Researcher: The target is a response regulator receiver protein from Spirosoma, possibly one domain of it. Target sequence: MRQATNPLIYVVDDDPYHLELVNYIFRRYHAHCKLRCFNDGTDMLFHLTHQLDRQLPNLILLDWNMPVMAGNHVLELLRMDSQWQSIPVVVLSNSEVDKDRARSYHLGGRAFIAKAETLQELIDTIALILELWLA
The binder is a 66-residue, three-helix minibinder. Starting sequence: MREELIKEIKEIIEKVKEKNEEYGEKFEILLEILKDLVKMGFSSKLITKFAEIIKENLEKILEKLN

Predicted structure:
Amino acid sequence: MRQATNPLIYVVDDDPYHLELVNYIFRRYHAHCKLRCFNDGTDMLFHLTHQLDRQLPNLILLDWNMPVMAGNHVLELLRMDSQWQSIPVVVLSNSEVDKDRARSYHLGGRAFIAKAETLQELIDTIALILELWLA
Amino acid sequence: MREELIKEIKEIIEKVKEKNEEYGEKFEILLEILKDLVKMGFSSKLITKFAEIIKENLEKILEKLN
Repeated sequence: MRQATNPLIYVVDDDPYHLELVNYIFRRYHAHCKLRCFNDGTDMLFHLTHQLDRQLPNLILLDWNMPVMAGNHVLELLRMDSQWQSIPVVVLSNSEVDKDRARSYHLGGRAFIAKAETLQELIDTIALILELWLA
Repeated sequence: MREELIKEIKEIIEKVKEKNEEYGEKFEILLEILKDLVKMGFSSKLITKFAEIIKENLEKILEKLN
């Protein structure tokens, strides 16, 4: 049986523990997805610019507050390229919700979701994100 | 003008590297991405915005490191 395509997910977050949890969840519950984890927006932009995966990601999970390249600037850059602007971006954030959420939507983010406080919440959140934005 | 901006960015990156080598290295990668976007024919609008973001973030981080 031939599989058509394994969806490619980029996850960008400067918190290594959050990346470990996301990685665990994808391996355990979403093994059909290809996952690329980046600890900053710079490395993600490098991969994207040079198409190192030979395809664009089907979804980006983007941390809002990061050093060097914060989530708002990543969104600004993504919306300025005709191919990149079609990639759904879901923002995960520990920051205050109202003003950062409005800014994220203004810049083209599809959703702005508070980072989960427990593993079970993160499992449920990722499943919902994939159901809503990966199809 | 672009040459002068790139030279200015490189100078600020060196100052950042002196105080935080990891941050300086990240900005060097961003500058390389910027140069690659030019070679690959990305729009002038994107290239200009990227350069502005790099400089803005460099200046903010240098202020924090001082």
Where does it sit on the target?

Modeller: Along a mostly greasy strip. The target's Leu45, Phe46, Leu77, Met80 and Trp84 supply much of the surface, with Met69 and Val68 on a nearby loop. Around them lie polar and charged residues: Thr42, Thr49, His50, His73 and the acids Asp40 and Asp43. The binder's helices 2 and 3 do most of the touching. Structures and outcomes alike are computed here; no experiment has tested them.

Researcher: Start with Ile53Gln. The binder's Ile53, on helix 3, packs against the target's Met69, His73 and Leu77. Is the swap affinity-enhancing, affinity-reducing or neutral?

Modeller: Strongly affinity-reducing, by prediction, so the starting design stays the best design so far. With Gln53 the model no longer settles the binder in a definite place on the target, so there are no new contacts to read. A likely reason is that a polar side chain replaces a greasy one among largely greasy neighbours.

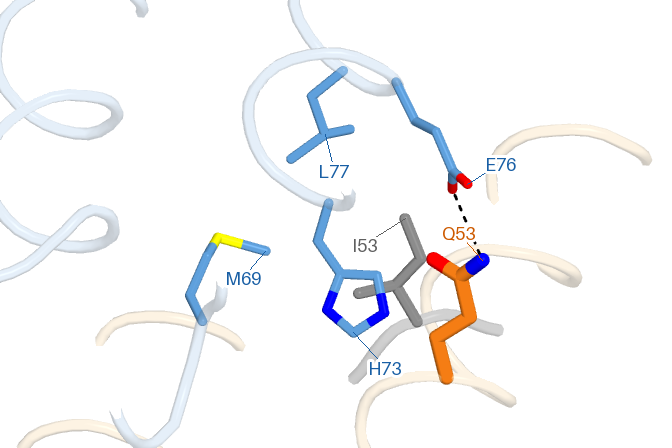
Ile53Gln near the target's Met69, His73, Glu76 and Leu77, with the old side chain gray, the new one orange and the target's residues blue. In every panel, a dashed line is a polar contact in that particular model; the text follows the consensus of the predictions, so the two can differ.

Researcher: Next, Leu30Tyr. Leu30 is on the binder's helix 2 and packs on the target's Thr42 and Met69. Does the design gain or lose affinity against the best so far?

Modeller: It is predicted to lose a great deal, and the swap is dropped. Again the binder has no reliable placement, so Tyr30 can't be assigned any contacts. Tyrosine is much larger than leucine, and its bulk may not fit here, though the prediction doesn't show that directly.

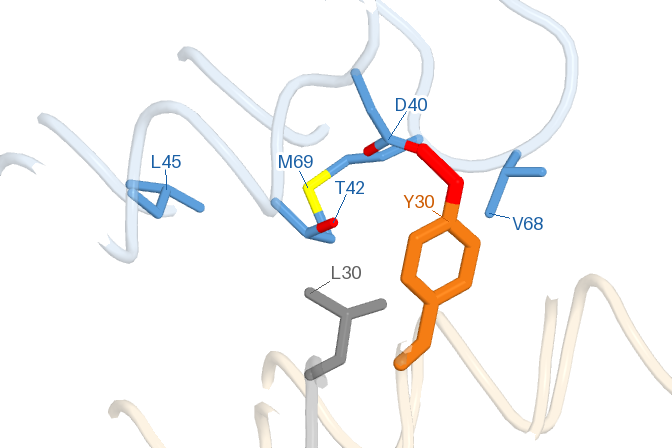
Leu30Tyr with the target's Asp40, Thr42, Leu45, Val68 and Met69.

Researcher: Now two swaps together, Lys15Ala and Phe50Trp. Lys15, on helix 1, has no steady contact with the target, while Phe50, on helix 3, packs on the target's Leu77. Briefly, what happens to binding?

Modeller: The pair is expected to impair it, so neither swap is kept. Trp50 holds Leu77 and adds the target's Leu45, but other binder residues give ground: Met40 loses Thr49, Phe42 loses Asp81 and Leu46 loses Leu77. Perhaps the larger ring shifts its neighbours. Since the swaps came together, the loss can't be pinned on either.

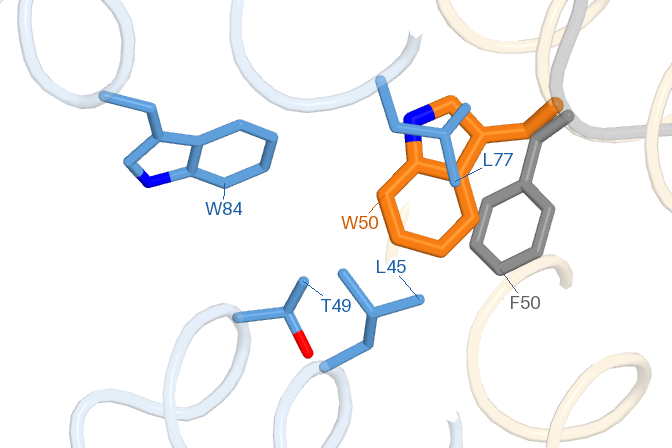
Phe50Trp with the target's Leu45, Thr49, Leu77 and Trp84.

Researcher: Take Lys26Leu. The binder's Lys26, on helix 2, packs on the target's Asp40 and Val68 and forms salt bridges with Asp40 and Asp43. Does the swap disrupt the association?

Modeller: Yes, the prediction is a plain weakening, and Lys26 stays. Leu26 still packs on Val68, but the contact with Asp40 and both salt bridges are gone. Leucine has no charge to offer two acids, which probably accounts for the loss.

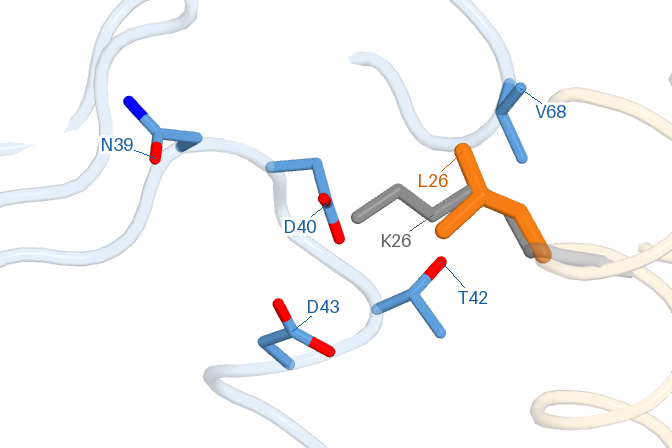
Lys26Leu with the target's Asn39, Asp40, Thr42, Asp43 and Val68.

Researcher: Back to position 30, with Leu30Gln. The leucine packs on the target's Thr42 and Met69. Gain, loss or wash?

Modeller: A predicted gain, and a clear one. This becomes the best design so far, so Gln30 is carried forward. Gln30 keeps both packing contacts and adds a hydrogen bond to the target's Thr42. That bond is a plausible reason, since leucine's side chain cannot form one.

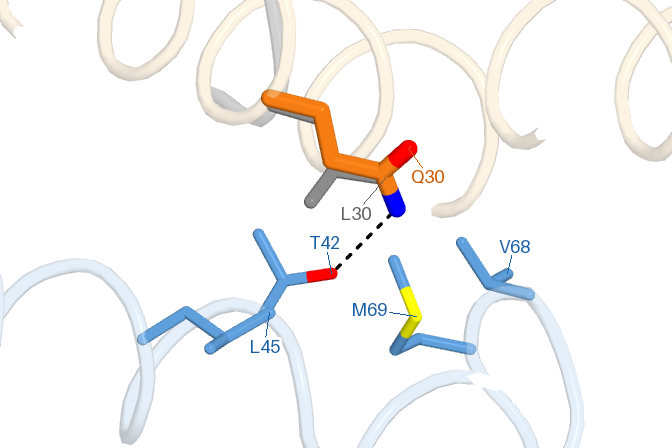
Leu30Gln with the target's Thr42, Leu45, Val68 and Met69.

Researcher: On that design, try Tyr23Asp with Asp36Gln, both on helix 2. Tyr23 packs on the target's Pro67 and Val68; Asp36 packs on His50 and hydrogen-bonds to it. How would you classify the pair?

Modeller: Affinity-reducing in the model, so both are dropped. Asp23 has no steady contact with the target. Gln36 packs on Thr49 and His50, but the hydrogen bond is gone. Elsewhere, the binder's Ile33 gains Thr42, Met40 loses Thr49, and Lys26 loses its packing on Asp40 and its salt bridge with Asp43. Losing the tyrosine's ring may matter, but the pair doesn't separate the two effects.

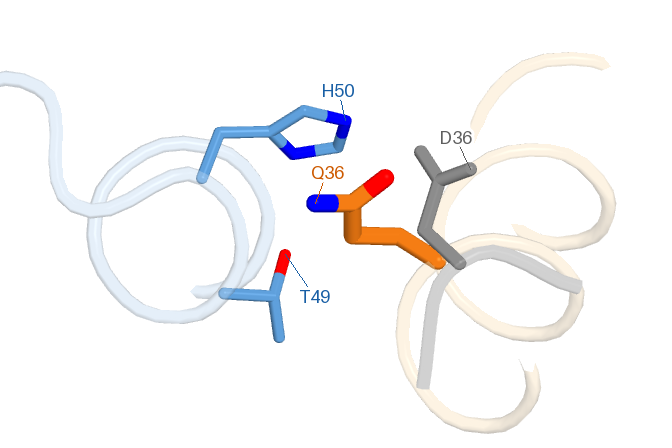
Asp36Gln with the target's Thr49 and His50.

Researcher: Then Gln30Trp with Met40Asp. Gln30 packs on the target's Thr42 and Met69 and hydrogen-bonds to Thr42; Met40, also on helix 2, packs on Thr49. Is affinity gained or lost relative to the best so far?

Modeller: Lost, and heavily, according to the prediction; the best design so far is unchanged. The binder's placement is too uncertain to give either new residue a contact. Trp30 is bulky and Asp40 on the binder swaps a greasy side chain for a charged one. Either could be at fault, and this design can't say which.

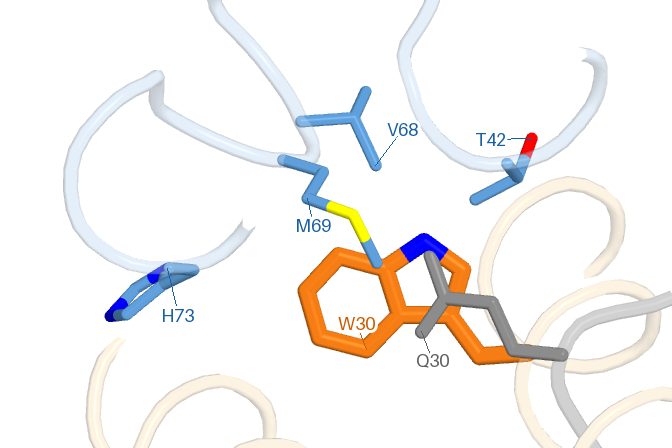
Gln30Trp with the target's Thr42, Val68, Met69 and His73.

Researcher: Now Lys45Glu with Asn57Arg, both on helix 3. Lys45 packs on the target's Met80. Asn57 hydrogen-bonds to the backbone of Val68 and to His73. In brief, what does the pair do to binding?

Modeller: No real effect is predicted, so the pair is not carried forward. Glu45 still packs on Met80. Arg57 hydrogen-bonds to the backbone of the target's Met66, Pro67 and Val68, but His73 is given up. The binder's Phe50 also gains Leu45, while Ile53 loses Met69. Gains and losses may simply offset each other.

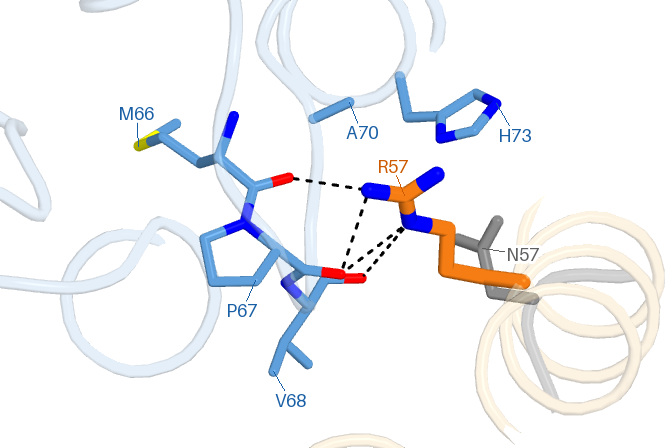
Asn57Arg with the target's Met66, Pro67, Val68, Ala70 and His73.

Researcher: What about Lys45Glu alone? Lys45 packs on the target's Met80. Does the swap disrupt the association?

Modeller: No, the model expects it to be promoted, and this is the new best design so far. Glu45 is kept. Its listed contact is still just Met80, so the contacts don't explain the improvement. Compared with the previous pair, though, the result hints that Arg57 was holding that design back.

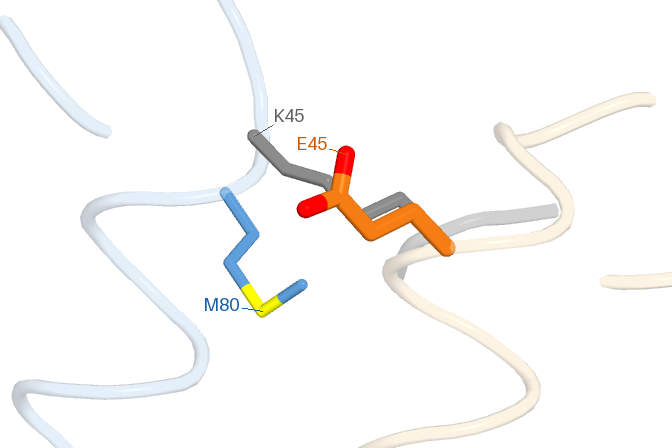
Lys45Glu with the target's Met80.

Researcher: Asp36Thr, then. Asp36 packs on and hydrogen-bonds to the target's His50. Gain, loss or wash?

Modeller: A wash, as predicted, so Asp36 remains for now. Thr36 keeps the packing and the hydrogen bond to His50, and also packs on Thr49. Threonine is polar too, which may be why it can stand in for the aspartate.

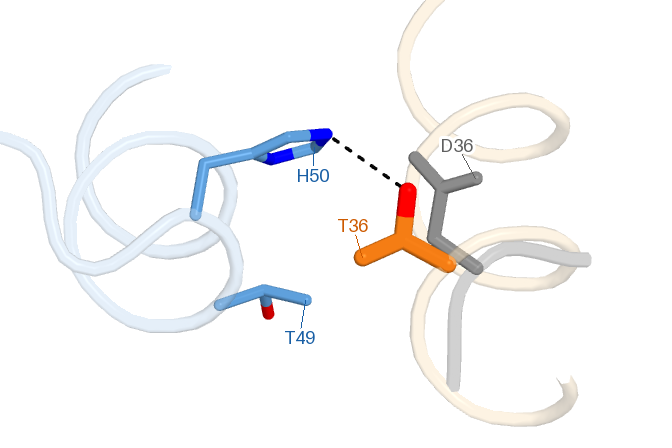
Asp36Thr with the target's Thr49 and His50.

Researcher: Combine that same Asp36Thr with Gln30Arg. Gln30 has its hydrogen bond to the target's Thr42 and packing on Thr42 and Met69; Asp36 has His50. Enhancing, reducing or neutral?

Modeller: Strongly affinity-reducing in the prediction, and both swaps are set aside. The model gives no trustworthy placement, so the new contacts are unknown. Asp36Thr alone was neutral, which points towards Arg30. Its greater length and positive charge may suit the spot poorly.

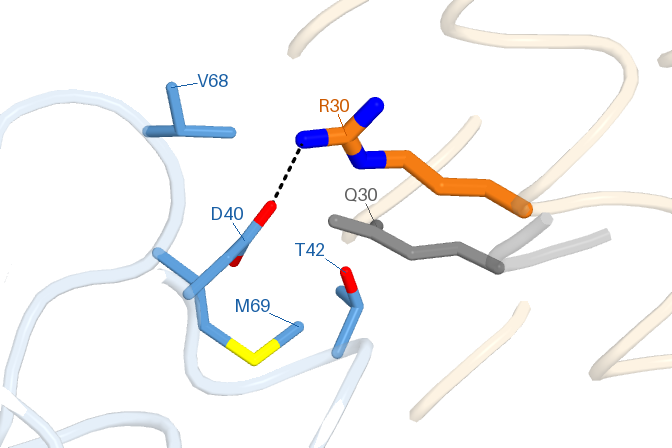
Gln30Arg with the target's Asp40, Thr42, Val68 and Met69.

Researcher: Two conservative-looking swaps: Ile33Leu and Phe50Tyr. Ile33, on helix 2, packs on the target's Leu45, Phe46 and Thr49. Phe50 now packs on Met69 and Leu77. Does this design gain or lose affinity?

Modeller: It loses a lot, by the model's estimate, so Ile33 and Phe50 stay. Leu33 and Tyr50 keep all the contacts of the residues they replace. Phe42 even gains Thr49, and Leu46 gains Asp81. Against that, the binder's Tyr23 loses Pro67, and Lys26 loses its packing on Asp40 and its salt bridge with Asp43. Those distant losses may contribute, but they don't clearly explain so large a drop or show which swap causes it.

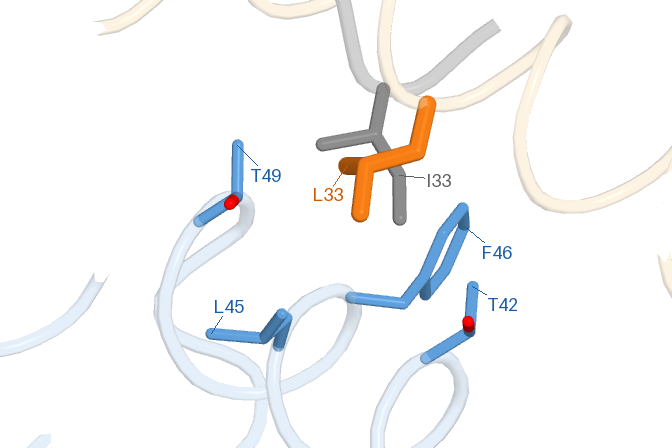
Ile33Leu with the target's Thr42, Leu45, Phe46 and Thr49.

Researcher: Leu37Val with Ile53Met. Leu37, on helix 2, packs on the target's Thr49; Ile53 packs on Met69, His73 and Leu77. Briefly, binding?

Modeller: Severely impaired, if the prediction holds, and neither swap is kept. Val37 makes only marginal contact with Thr49. Met53 keeps His73 and Leu77 but loses Met69. Phe50 picks up Leu45, while Leu46 lets go of Leu77. Valine is shorter than leucine, which could explain the weak reach at 37, but the two swaps' shares can't be told apart.

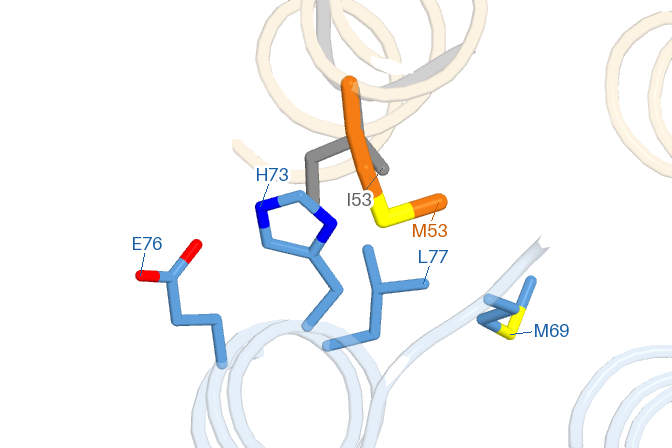
Ile53Met with the target's Met69, His73, Glu76 and Leu77.

Researcher: Position 30 again, Gln30Val. Gln30 packs on the target's Thr42 and Met69 and hydrogen-bonds to Thr42. Is the association disrupted?

Modeller: Yes, badly, in the model's view, and Gln30 stays. No dependable placement emerges, so Val30 has no contacts to report. Valine's side chain can't form the hydrogen bond to Thr42, which may be part of it. It isn't the whole story, because the original leucine couldn't either and still gave a settled interface.

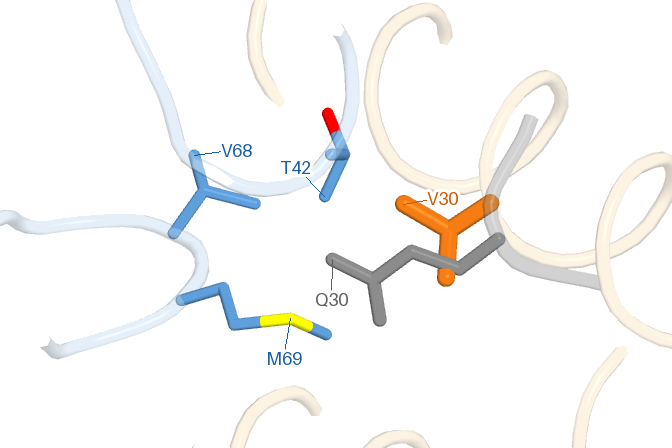
Gln30Val with the target's Thr42, Val68 and Met69.

Researcher: Ile29Trp with Ile33Pro, both on helix 2. Ile29 packs on the target's Thr42, and Ile33 on Leu45, Phe46 and Thr49. Gain, loss or wash?

Modeller: A large predicted loss; the best design so far stands. Neither new residue can be placed with confidence. Proline tends to break helices, so Pro33 is a natural suspect, but Trp29 arrived with it and may share the blame.

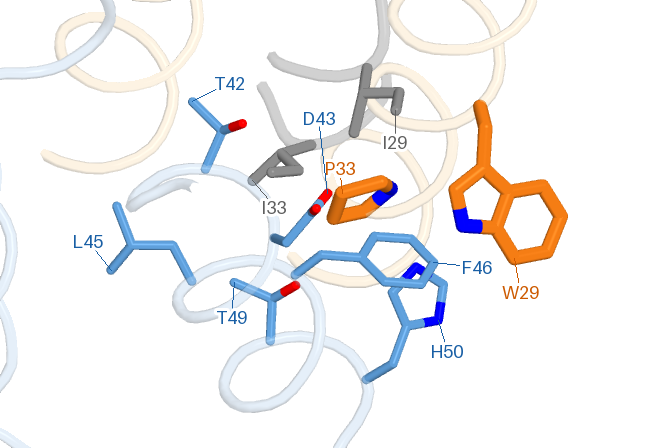
Ile29Trp and Ile33Pro with the target's Thr42, Asp43, Leu45, Phe46, Thr49 and His50.

Researcher: Glu45Met, on helix 3. Glu45 packs on the target's Met80. How does this one classify?

Modeller: Affinity-reducing, by a plain predicted margin, so Glu45 is retained. Met45 is left with only a slight touch on Met80. The weaker contact fits the loss, though why a greasy side chain should pack less well against methionine isn't clear from the model.

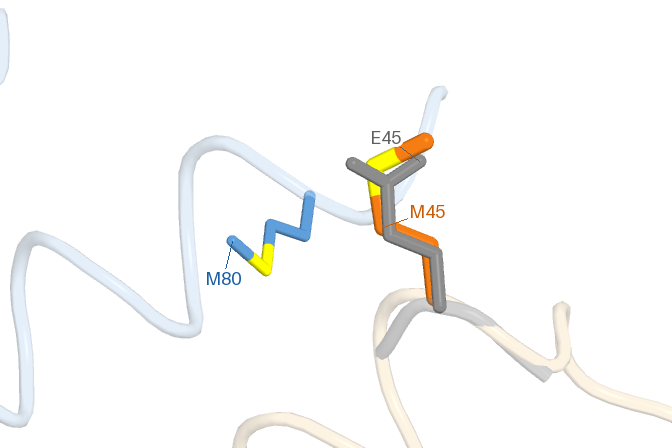
Glu45Met with the target's Met80.

Researcher: Ile6Glu with Asp36Thr. Ile6, on helix 1, has no steady contact with the target; Asp36 packs on and hydrogen-bonds to His50. Does affinity rise or fall against the best so far?

Modeller: It is predicted to rise, clearly, and this design takes over as the best so far, carrying both swaps. Glu6 makes no steady contact either. Thr36 packs on the target's Thr49 and His50 and hydrogen-bonds to His50, just as it did alone. As that swap alone was neutral, Glu6 or the combination may matter, but the contacts don't show how.

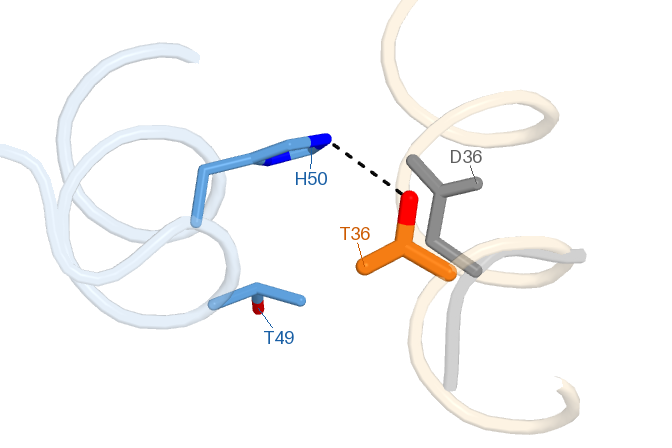
Asp36Thr with the target's Thr49 and His50.

Researcher: So which design finishes on top, and how does it compare with the start?

Modeller: This last one. It carries Ile6Glu, Leu30Gln, Asp36Thr and Lys45Glu, and it is predicted to be far better than the starting design, with a confidently modelled interface. Final sequence: MREELEKEIKEIIEKVKEKNEEYGEKFEIQLEILKTLVKMGFSSELITKFAEIIKENLEKILEKLN

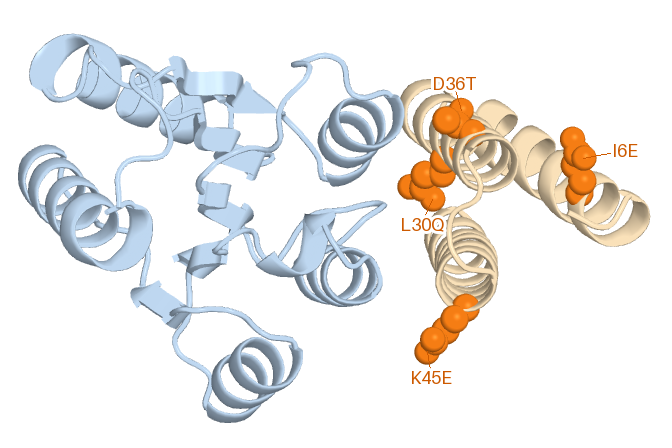
The whole final complex, target pale blue and binder pale orange, with the side chains that differ from the start shown as orange spheres.

Researcher: What does this target want from a binder, then?

Modeller: The predictions favor a greasy core on the binder. Ile33 meets the target's Leu45, Phe46 and Thr49; Phe50 and Ile53 cover Met69 and Leu77, with Ile53 also reaching His73. Glutamine at 53 is heavily penalized on its own. The other changes at these three positions also did badly, but always in pairs, so they advise caution rather than prove a rule. The same doubt covers proline at 33, though breaking a contact helix is a sensible thing to avoid.

At the edge, position 26 favors a positive charge facing Asp40 and Asp43; leucine there costs affinity in the model. Position 30 is the fussiest. Glutamine, which packs and hydrogen-bonds to Thr42, is preferred to leucine, while tyrosine and valine fail badly alone, and tryptophan and arginine fail in pairs. Position 36 suits a small polar residue that keeps the hydrogen bond to His50, with aspartate and threonine about equal. Position 45, beside Met80, favors glutamate over lysine or methionine, for reasons the contacts leave open. Asn57, bonded to Val68's backbone and to His73, looks worth keeping, though arginine was tried only alongside another swap.